A protein surface that mixes apolar side chains with charged and hydroxyl groups poses a double chemical problem. A binder gains by shielding the apolar groups from water, but pays for every polar group it buries without a partner. The target here, a putative TPR domain protein from Acaryochloris marina, offered such a surface, built mostly from helices. All structures and binding outcomes described here are computational predictions, and none comes from an assay.

Target sequence: MRSFLEIALDKAIELDPDYVIAYFRRGTARLNLKEYPKTIADLNKVIELDPEFAAAYVSRGISYTYLMKYSRAFSDYNKAIELNREFAAAYAIRRATYVLIGNLTQGKQDIQTAAQLFKQQNIPEGYEMTINFLKQLEFSR

Starting design, a 76-residue minibinder: EEEEESSSDDDLKVLLKLVKFFARETNQDSFLDDEFERSLEKMGGKDAEKLREIDEEVSELEKEEEKEEEEEEEKE

Predicted starting complex, target first:
Amino acid sequence: MRSFLEIALDKAIELDPDYVIAYFRRGTARLNLKEYPKTIADLNKVIELDPEFAAAYVSRGISYTYLMKYSRAFSDYNKAIELNREFAAAYAIRRATYVLIGNLTQGKQDIQTAAQLFKQQNIPEGYEMTINFLKQLEFSR
Amino acid sequence: EEEEESSSDDDLKVLLKLVKFFARETNQDSFLDDEFERSLEKMGGKDAEKLREIDEEVSELEKEEEKEEEEEEEKE
């Protein structure tokens, strides 16, 4: 199923096939629709055009997680953090992924790091969402 | 089984929101504006106008999705 957002981004890519942000936005829209292989294809293009685009690695990692390709998922999360040590969301997502696959002990420091980064960057909604989500995940375990 | 699928869908929505916070930070970054301007410079006037219109359409669609998500959360 294709969204209006995906259709609009197809047109942008036809006009400029090297428009990195259009591929990232289309990959995000496809991920929201759970189209994981198509998401990965778009994010592979983003990374080909800009190998230092940290958010693309995180989004590809999420796609790999839902395809049960966990080793590749964590490799992508780690790469995103290597590229940007202040990427609060990447830490939160790496911890959340450990919890999702049943590993409640790994990545605990990532919660603290993500929370501190969201506070330092003045994104309080990110902090609150991270804490509440991880509590919910750990509770359901 | 239904409980597992529902939890997985809810988890994905939260993960997507976390990525969107970073994407908003990146959209405010001059680097992303530079990429858009470089794309416009590569094309002619009519194609550049088309791309600006598409970028506006994408931005409005993204805002509509955020608004729908907020309204769903408020109903809880």

Each variant was built on the best design so far, called the reference, and compared with it. Changes always refer to the binder. The starting design, which was the first reference, could not be placed reliably on the target.

## Variant 1: positions 21, 25, 39 and 61

This variant combined p.Phe21Ser and p.Glu25Gln in binder helix 1, p.Ser39Val in helix 2 and p.Leu61Glu in helix 3. The old residues had no dependable contacts. Predicted affinity was lower, and the placement remained uncertain. Losing two large apolar side chains may have left less surface to bury, but no contacts were available to test that idea.

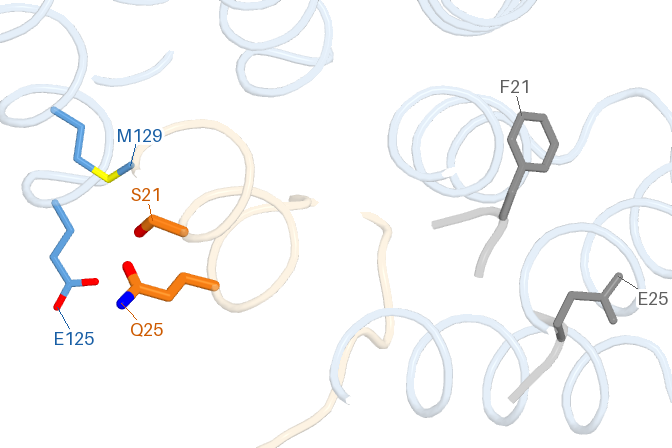
p.Phe21Ser and p.Glu25Gln near target Glu125 and Met129, with the old binder laid onto the new pose (old side chains gray, new ones orange, target residues blue). Each close-up shows one of several predicted models, with close polar atoms joined by dashes; a bond that most other predictions lack is treated as absent in the text.

## Variant 2: positions 11, 15, 22 and 61

Helix 1 received p.Asp11Trp, p.Leu15Phe and p.Phe22Leu, and helix 3 received p.Leu61Phe, all at positions without known partners. The result was lower predicted affinity. Despite the added aromatic surface, no settled binding mode emerged, so the cause stayed unclear.

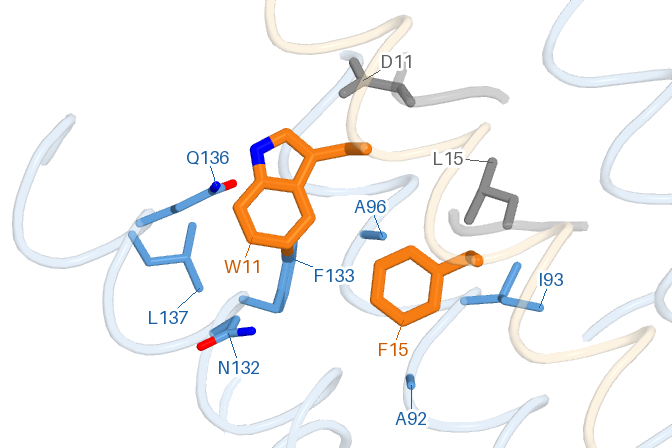
p.Leu15Phe and p.Asp11Trp with target residues including Ile93, Ala96 and Phe133.

## Variant 3: positions 12, 47, 54 and 61

Here p.Leu12Phe in helix 1 accompanied p.Asp47Thr, p.Ile54Gln and p.Leu61Ile in helix 3. What the old residues touched was again unknown. Predicted affinity came out lower, and the model gave no trustworthy contacts to explain why.

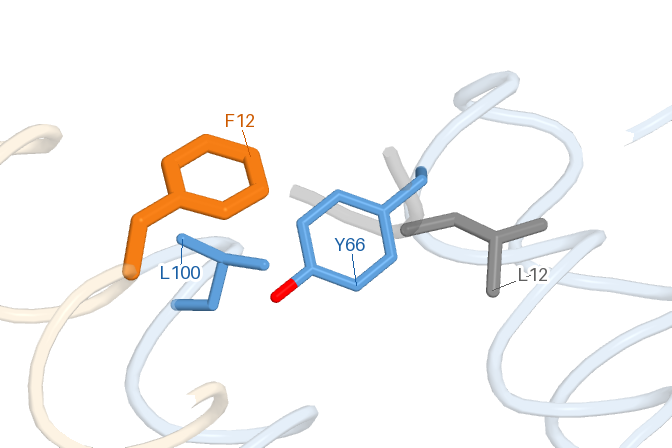
p.Leu12Phe near target Tyr66 and Leu100, with the old binder superposed on the new pose.

## Variant 4: positions 12, 18, 19 and 47

The changes were p.Leu12Arg, p.Leu18Phe and p.Val19Leu in helix 1, with p.Asp47Leu in helix 3, none replacing an established contact. This set lowered predicted affinity. Its position on the target was also unresolved, and the starting design remained the reference.

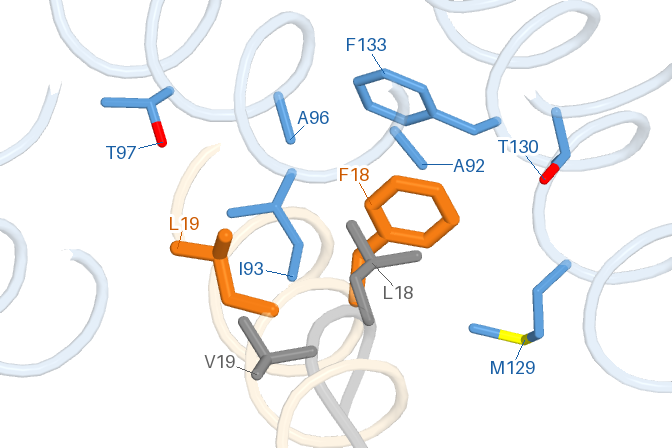
p.Leu18Phe and p.Val19Leu near target Ala92, Ile93 and Met129, with the old binder overlaid on the new pose.

## Variant 5: positions 25 and 32

In helix 1, p.Glu25Gln removed a negative charge, while in helix 2, p.Leu32Ile moved a side-chain branch closer to the backbone. Neither old residue had an assignable partner. Predicted affinity was higher, and both changes entered the reference.

A credible complex now appeared, with binder Ile32 against target Ile21 and binder Gln25 grazing target Ile123. Better apolar fit or less charge on an acidic binder could have helped. The effects were not separable, although p.Glu25Gln had not been enough to rescue variant 1.

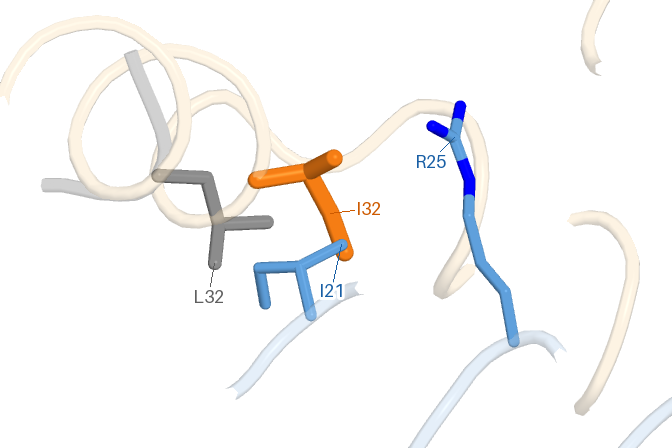
p.Leu32Ile beside target Ile21 and Arg25.

## Variant 6: positions 14, 21, 54 and 58

Four side chains grew through p.Val14Leu, p.Phe21Tyr, p.Ile54Tyr and p.Val58Phe. In helix 1, Val14 had touched target Phe133, and Phe21 had lain against target Phe118, Ile123, Glu125, Gly126 and Met129. In helix 3, Ile54 had covered target Ala8, Lys11 and Ala12, and Val58 had met target Leu5, Ala8, Leu9 and Arg25.

Predicted affinity was far lower, and the defined placement vanished. Crowding was a plausible cause, since all four positions already touched the target.

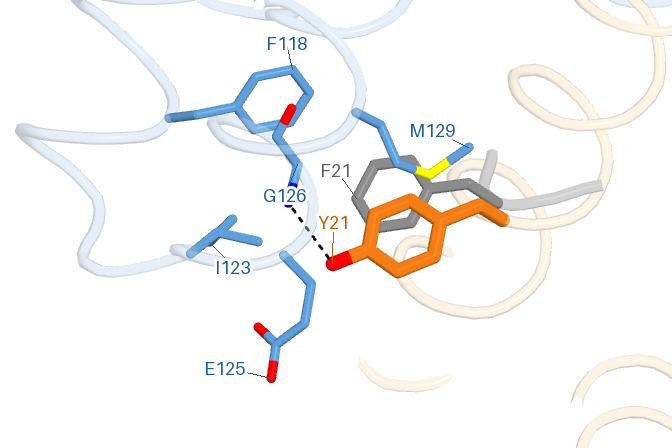
p.Phe21Tyr among target Phe118, Ile123, Glu125, Gly126 and Met129.

## Variant 7: positions 18 and 24

Both p.Leu18Asn and p.Arg24Lys lay in helix 1. Leu18 had rested on target Ala92, Ile93 and Met129, and Arg24 had formed a salt bridge with target Glu125. The pair gave lower predicted affinity and no reliable complex. An amide probably suited the apolar patch poorly, while lysine kept the charge but lacked arginine's reach and hydrogen-bonding geometry.

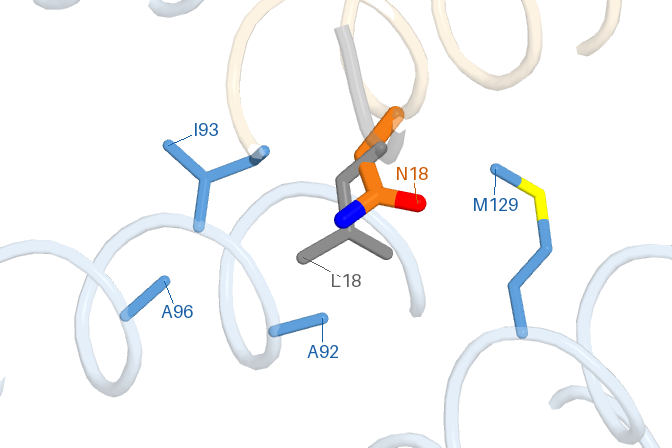
p.Leu18Asn with target Ala92, Ile93, Ala96 and Met129.

## Variant 8: positions 19, 22, 23 and 43

Helix 1 took p.Val19Ile, p.Phe22Tyr and p.Ala23Gln, and helix 2 took p.Met43Leu. Val19 had touched target Ile62, and Phe22 had sat among target Ala55, Val58, Ser59, Phe87, Ala89 and Ile93. Ala23 had only brushed target Thr28, and Met43 had met target Leu15. Predicted affinity was far higher, and all four changes were carried forward.

Binder Tyr22 kept most of the ring's packing, reached target Ile62, and hydrogen-bonded to target Ser59 and the backbone of target Ala55. Binder Gln23 lay against target Thr28 and hydrogen-bonded to target Asn32. Binder Ile19 added target Tyr66 to its partners, and binder Leu43 added target Asp16. The gain probably reflected fuller packing together with well-partnered polar groups, though no single change could be credited.

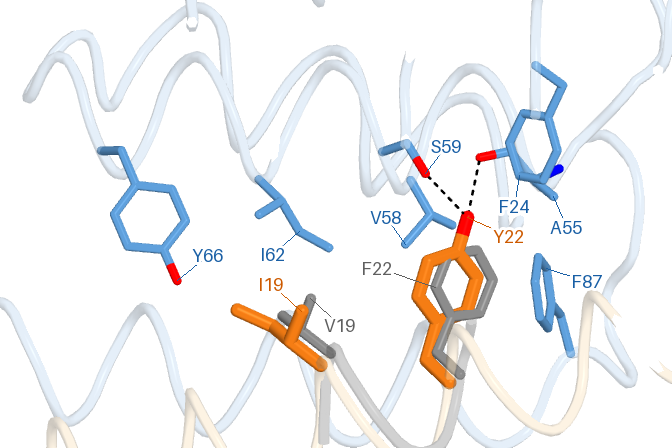
p.Phe22Tyr and p.Val19Ile with target residues including Ala55, Ser59, Ile62 and Tyr66.

## Variant 9: position 29

The single change p.Asp29Ser fell in a binder loop, where the aspartate had no persistent partner on the target. Predicted affinity was essentially unchanged. Serine made no lasting contact either, consistent with a position outside the interface, and the reference kept Asp29.

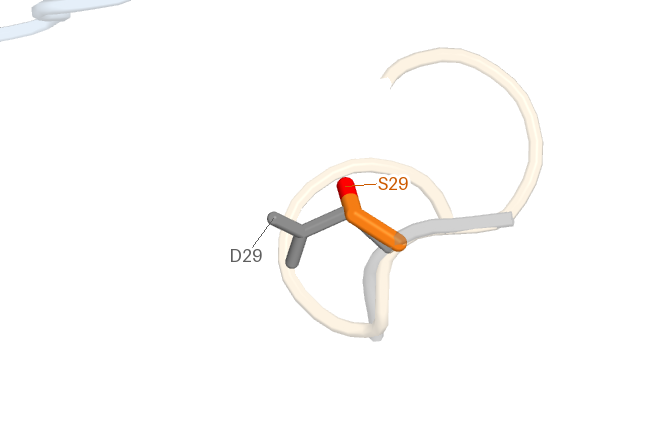
p.Asp29Ser, with no target residue close enough to be drawn.

## Variant 10: positions 7, 22, 23 and 54

This variant carried p.Ser7Val, p.Tyr22Leu, p.Gln23Trp and p.Ile54Glu. In helix 1, Ser7 had hydrogen-bonded to target Arg141, Tyr22 to target Ala55 and Ser59, and Gln23 to target Asn32. In helix 3, Ile54 had covered target Ala8, Lys11 and Ala12.

A far lower predicted affinity followed, with no dependable placement. Valine and leucine side chains cannot hydrogen-bond, tryptophan is much bulkier than glutamine, and glutamate brought charge to a largely apolar contact. Any of these could have contributed.

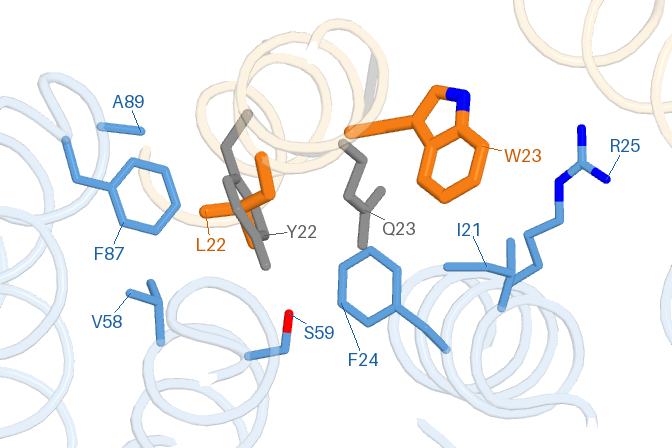
p.Tyr22Leu and p.Gln23Trp with target residues including Phe24, Val58, Ser59 and Phe87.

## Variant 11: positions 8, 11, 50 and 62

Helix 1 received p.Ser8Ala and p.Asp11Glu, and helix 3 received p.Lys50Asn and p.Glu62Pro. Ser8 had skimmed target Leu100, while Asp11 had touched target Val99 and Leu100 and paired with target Arg141. Lys50 had lain on target Leu15, and Glu62 had touched target Leu5 and paired with target Arg25.

Predicted affinity dropped far below the reference, and the binding mode became uncertain. Proline was one suspect, because it removed a salt-bridging group and lacks the backbone NH that sustains a helix.

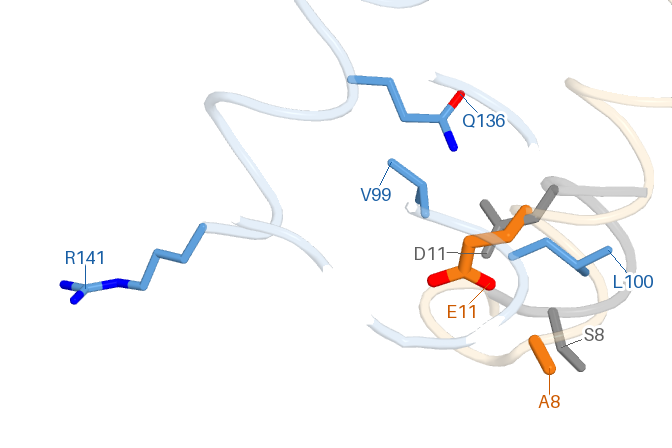
p.Asp11Glu and p.Ser8Ala near target Val99, Leu100, Gln136 and Arg141.

## Variant 12: positions 11, 25, 58 and 68

Here p.Asp11Asn and p.Gln25Ile in helix 1 joined p.Val58Pro and p.Glu68Asp in helix 3. Asp11 had made the salt bridge to target Arg141, Gln25 had lightly touched target Ile123, Val58 had rested on target Leu5 and Leu9, and Glu68 had no regular partner. Predicted affinity was far lower.

The binder shifted. Its Asn11 retained only target Val99, the other new residues made no stable contacts, and its Ser7 lost the hydrogen bond to target Arg141. Neutralizing the aspartate and putting proline into a helix may have loosened two separate parts of the interface.

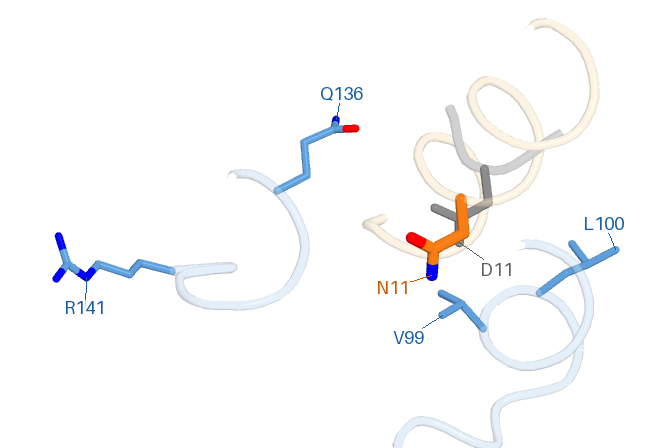
p.Asp11Asn with target Val99, Leu100, Gln136 and Arg141.

## Variant 13: positions 21, 31, 47 and 61

The changes p.Phe21Gln, p.Phe31Asn, p.Asp47Glu and p.Leu61Arg spanned all three helices. Phe21 had covered the target patch that includes Phe118, Ile123 and Met129, and Phe31 had touched target Ile21 and Phe53. Asp47 had met target Leu15, and Leu61 target Phe4 and Leu5. Together the changes lowered predicted affinity.

Binder Gln21 lost target Phe118 and Ile123, and binder Asn31 held no contact, whereas binder Glu47 and Arg61 kept the old partners. Lost packing at position 21 and the short reach of asparagine at 31 were plausible causes.

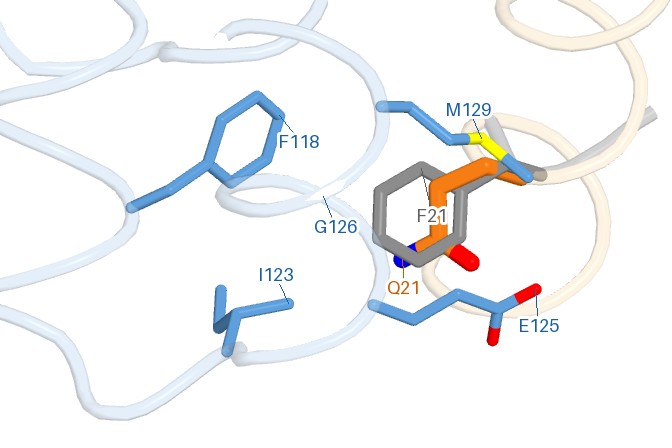
p.Phe21Gln beside target Phe118, Ile123, Glu125, Gly126 and Met129.

## Variant 14: positions 18 and 55

This variant paired p.Leu18Ile in helix 1 with p.Asp55Ser in helix 3. Leu18 had touched target Ala92 and Met129, and Asp55 had formed a salt bridge with target Arg25. Predicted affinity was lower.

Binder Ile18 additionally reached target Ile93 and Phe133, but binder Ser55 had no steady partner, and binder Leu43 lost target Asp16. The missing salt bridge may have outweighed the extra packing, or isoleucine may have fitted less well despite having more neighbors.

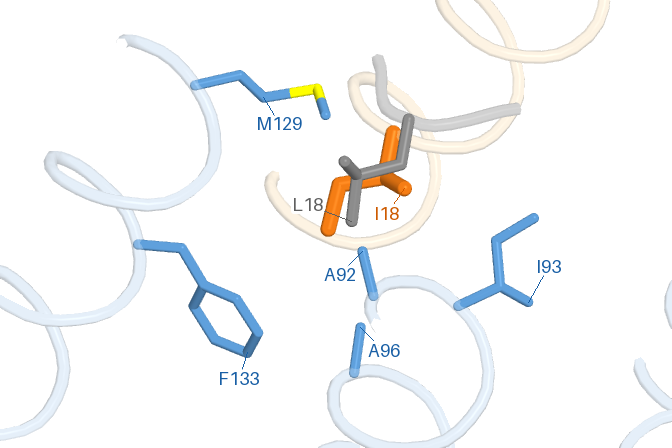
p.Leu18Ile among target Ala92, Ile93, Ala96, Met129 and Phe133.

## Variant 15: positions 14 and 19

Two apolar side chains in helix 1 were lengthened by p.Val14Leu and p.Ile19Met. Val14 had touched target Phe133, and Ile19 target Ile62 and Tyr66. The outcome was lower predicted affinity.

Binder Leu14 kept its partner, while binder Met19 left target Tyr66 and lay among target Ala55, Val58, Ile62 and Ile93. Further along the helix, binder Ser7 and Asp11 both lost target Arg141. The longer side chains may have nudged the helix, gaining packing at the expense of these polar links.

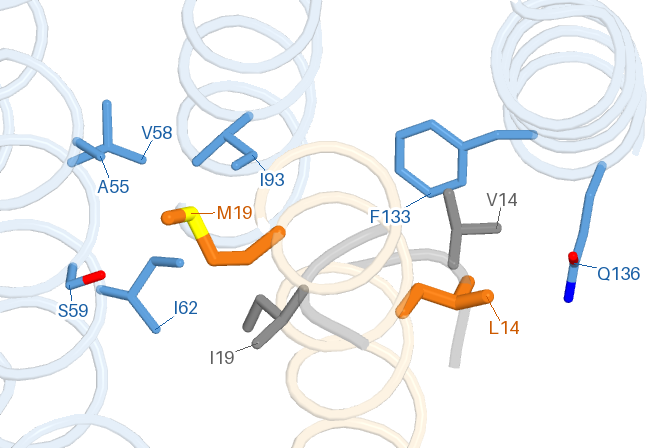
p.Ile19Met and p.Val14Leu with target residues including Val58, Ile62, Ile93 and Phe133.

## Variant 16: positions 39 and 43

Both p.Ser39Pro and p.Leu43Phe lay in helix 2. Ser39 had hydrogen-bonded to target Asp16 and touched target Tyr19, and Leu43 had rested on target Leu15 and Asp16. The pair left predicted affinity far lower.

Neither new residue held on to the target, the binder moved, and its Phe31 lost target Ile21 and Phe53. Proline removed a hydroxyl and may have distorted the helix, while the larger ring may have pushed it away.

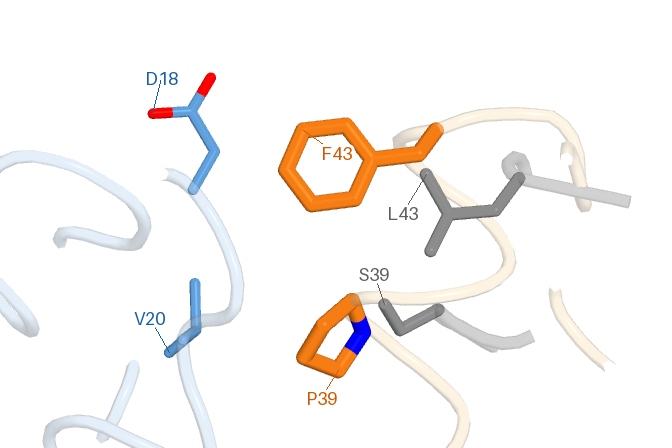
p.Ser39Pro and p.Leu43Phe near target Asp18 and Val20, with the old binder laid onto the new pose.

## Variant 17: position 31

The lone change was p.Phe31Lys in helix 2, where the ring had touched target Ile21 and Phe53. Predicted affinity was higher, and this variant became the reference.

Binder Lys31 gave up target Ile21 but still lay against target Phe53 and formed a salt bridge with target Asp50. Lysine probably suited this spot because its hydrocarbon stem could pack while its tip met the acid, a combination unavailable to phenylalanine or asparagine. Binder Asp10 also gained a backbone hydrogen bond to target Gln136, although binder Glu35 now sat near the like charge of target Asp50.

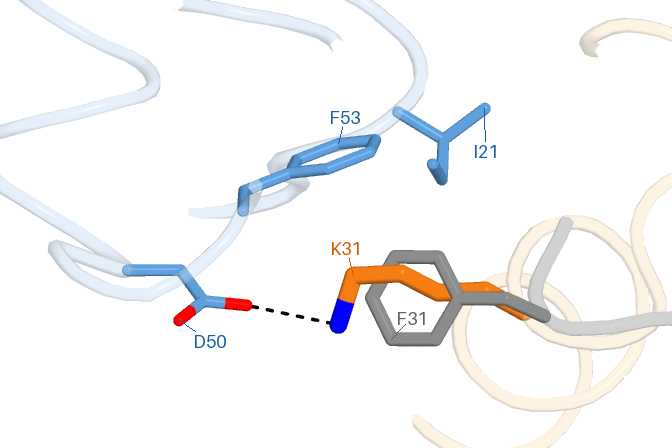
p.Phe31Lys with target Ile21, Asp50 and Phe53.

## What the predictions favored

The best design was variant 17, which had a confidently modelled interface and far higher predicted affinity than the start. It carried p.Val19Ile, p.Phe22Tyr, p.Ala23Gln, p.Glu25Gln, p.Phe31Lys, p.Leu32Ile and p.Met43Leu.

Final sequence: EEEEESSSDDDLKVLLKLIKFYQRQTNQDSKIDDEFERSLEKLGGKDAEKLREIDEEVSELEKEEEKEEEEEEEKE

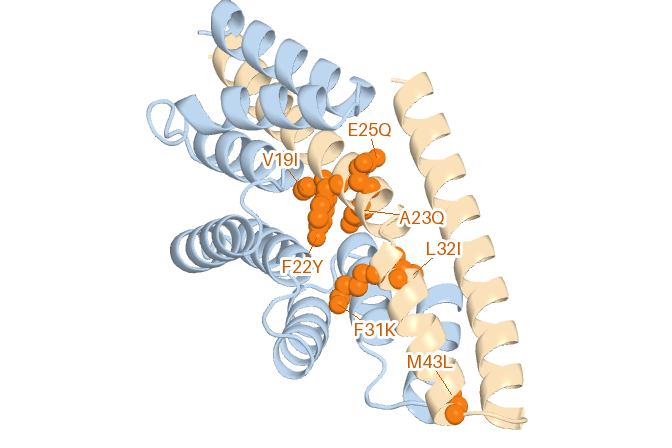
The final complex, with the target pale blue, the binder pale orange and the side chains that differ from the start as orange spheres.

Because most changes came in groups, the preferences at individual positions were largely inferred. In binder helix 1, the predictions favored medium-sized aliphatic residues at 14, 18 and 19, facing target Phe133, Met129 and Ile62 respectively, and phenylalanine at 21 against target Phe118 and Ile123. They favored tyrosine at 22, where a packed ring could also hydrogen-bond to target Ala55 and Ser59, and glutamine at 23 opposite target Asn32. In the other helices, aliphatic residues at binder positions 32, 43, 54 and 58 covered apolar groups near the target's N-terminus.

Around this packing, the predictions favored matched polar partners: binder Ser7 and Asp11 for target Arg141, binder Arg24 for target Glu125, binder Ser39 for target Asp16, and binder Asp55 and Glu62 for target Arg25. The one gain traced to a single change came from a long, positive side chain at binder position 31, beside target Asp50 and Phe53. The predictions disfavored variants that put proline in a contacting helix, added much bulk at already packed positions, placed short polar side chains on apolar patches, or gave up salt bridges in exchange for more packing.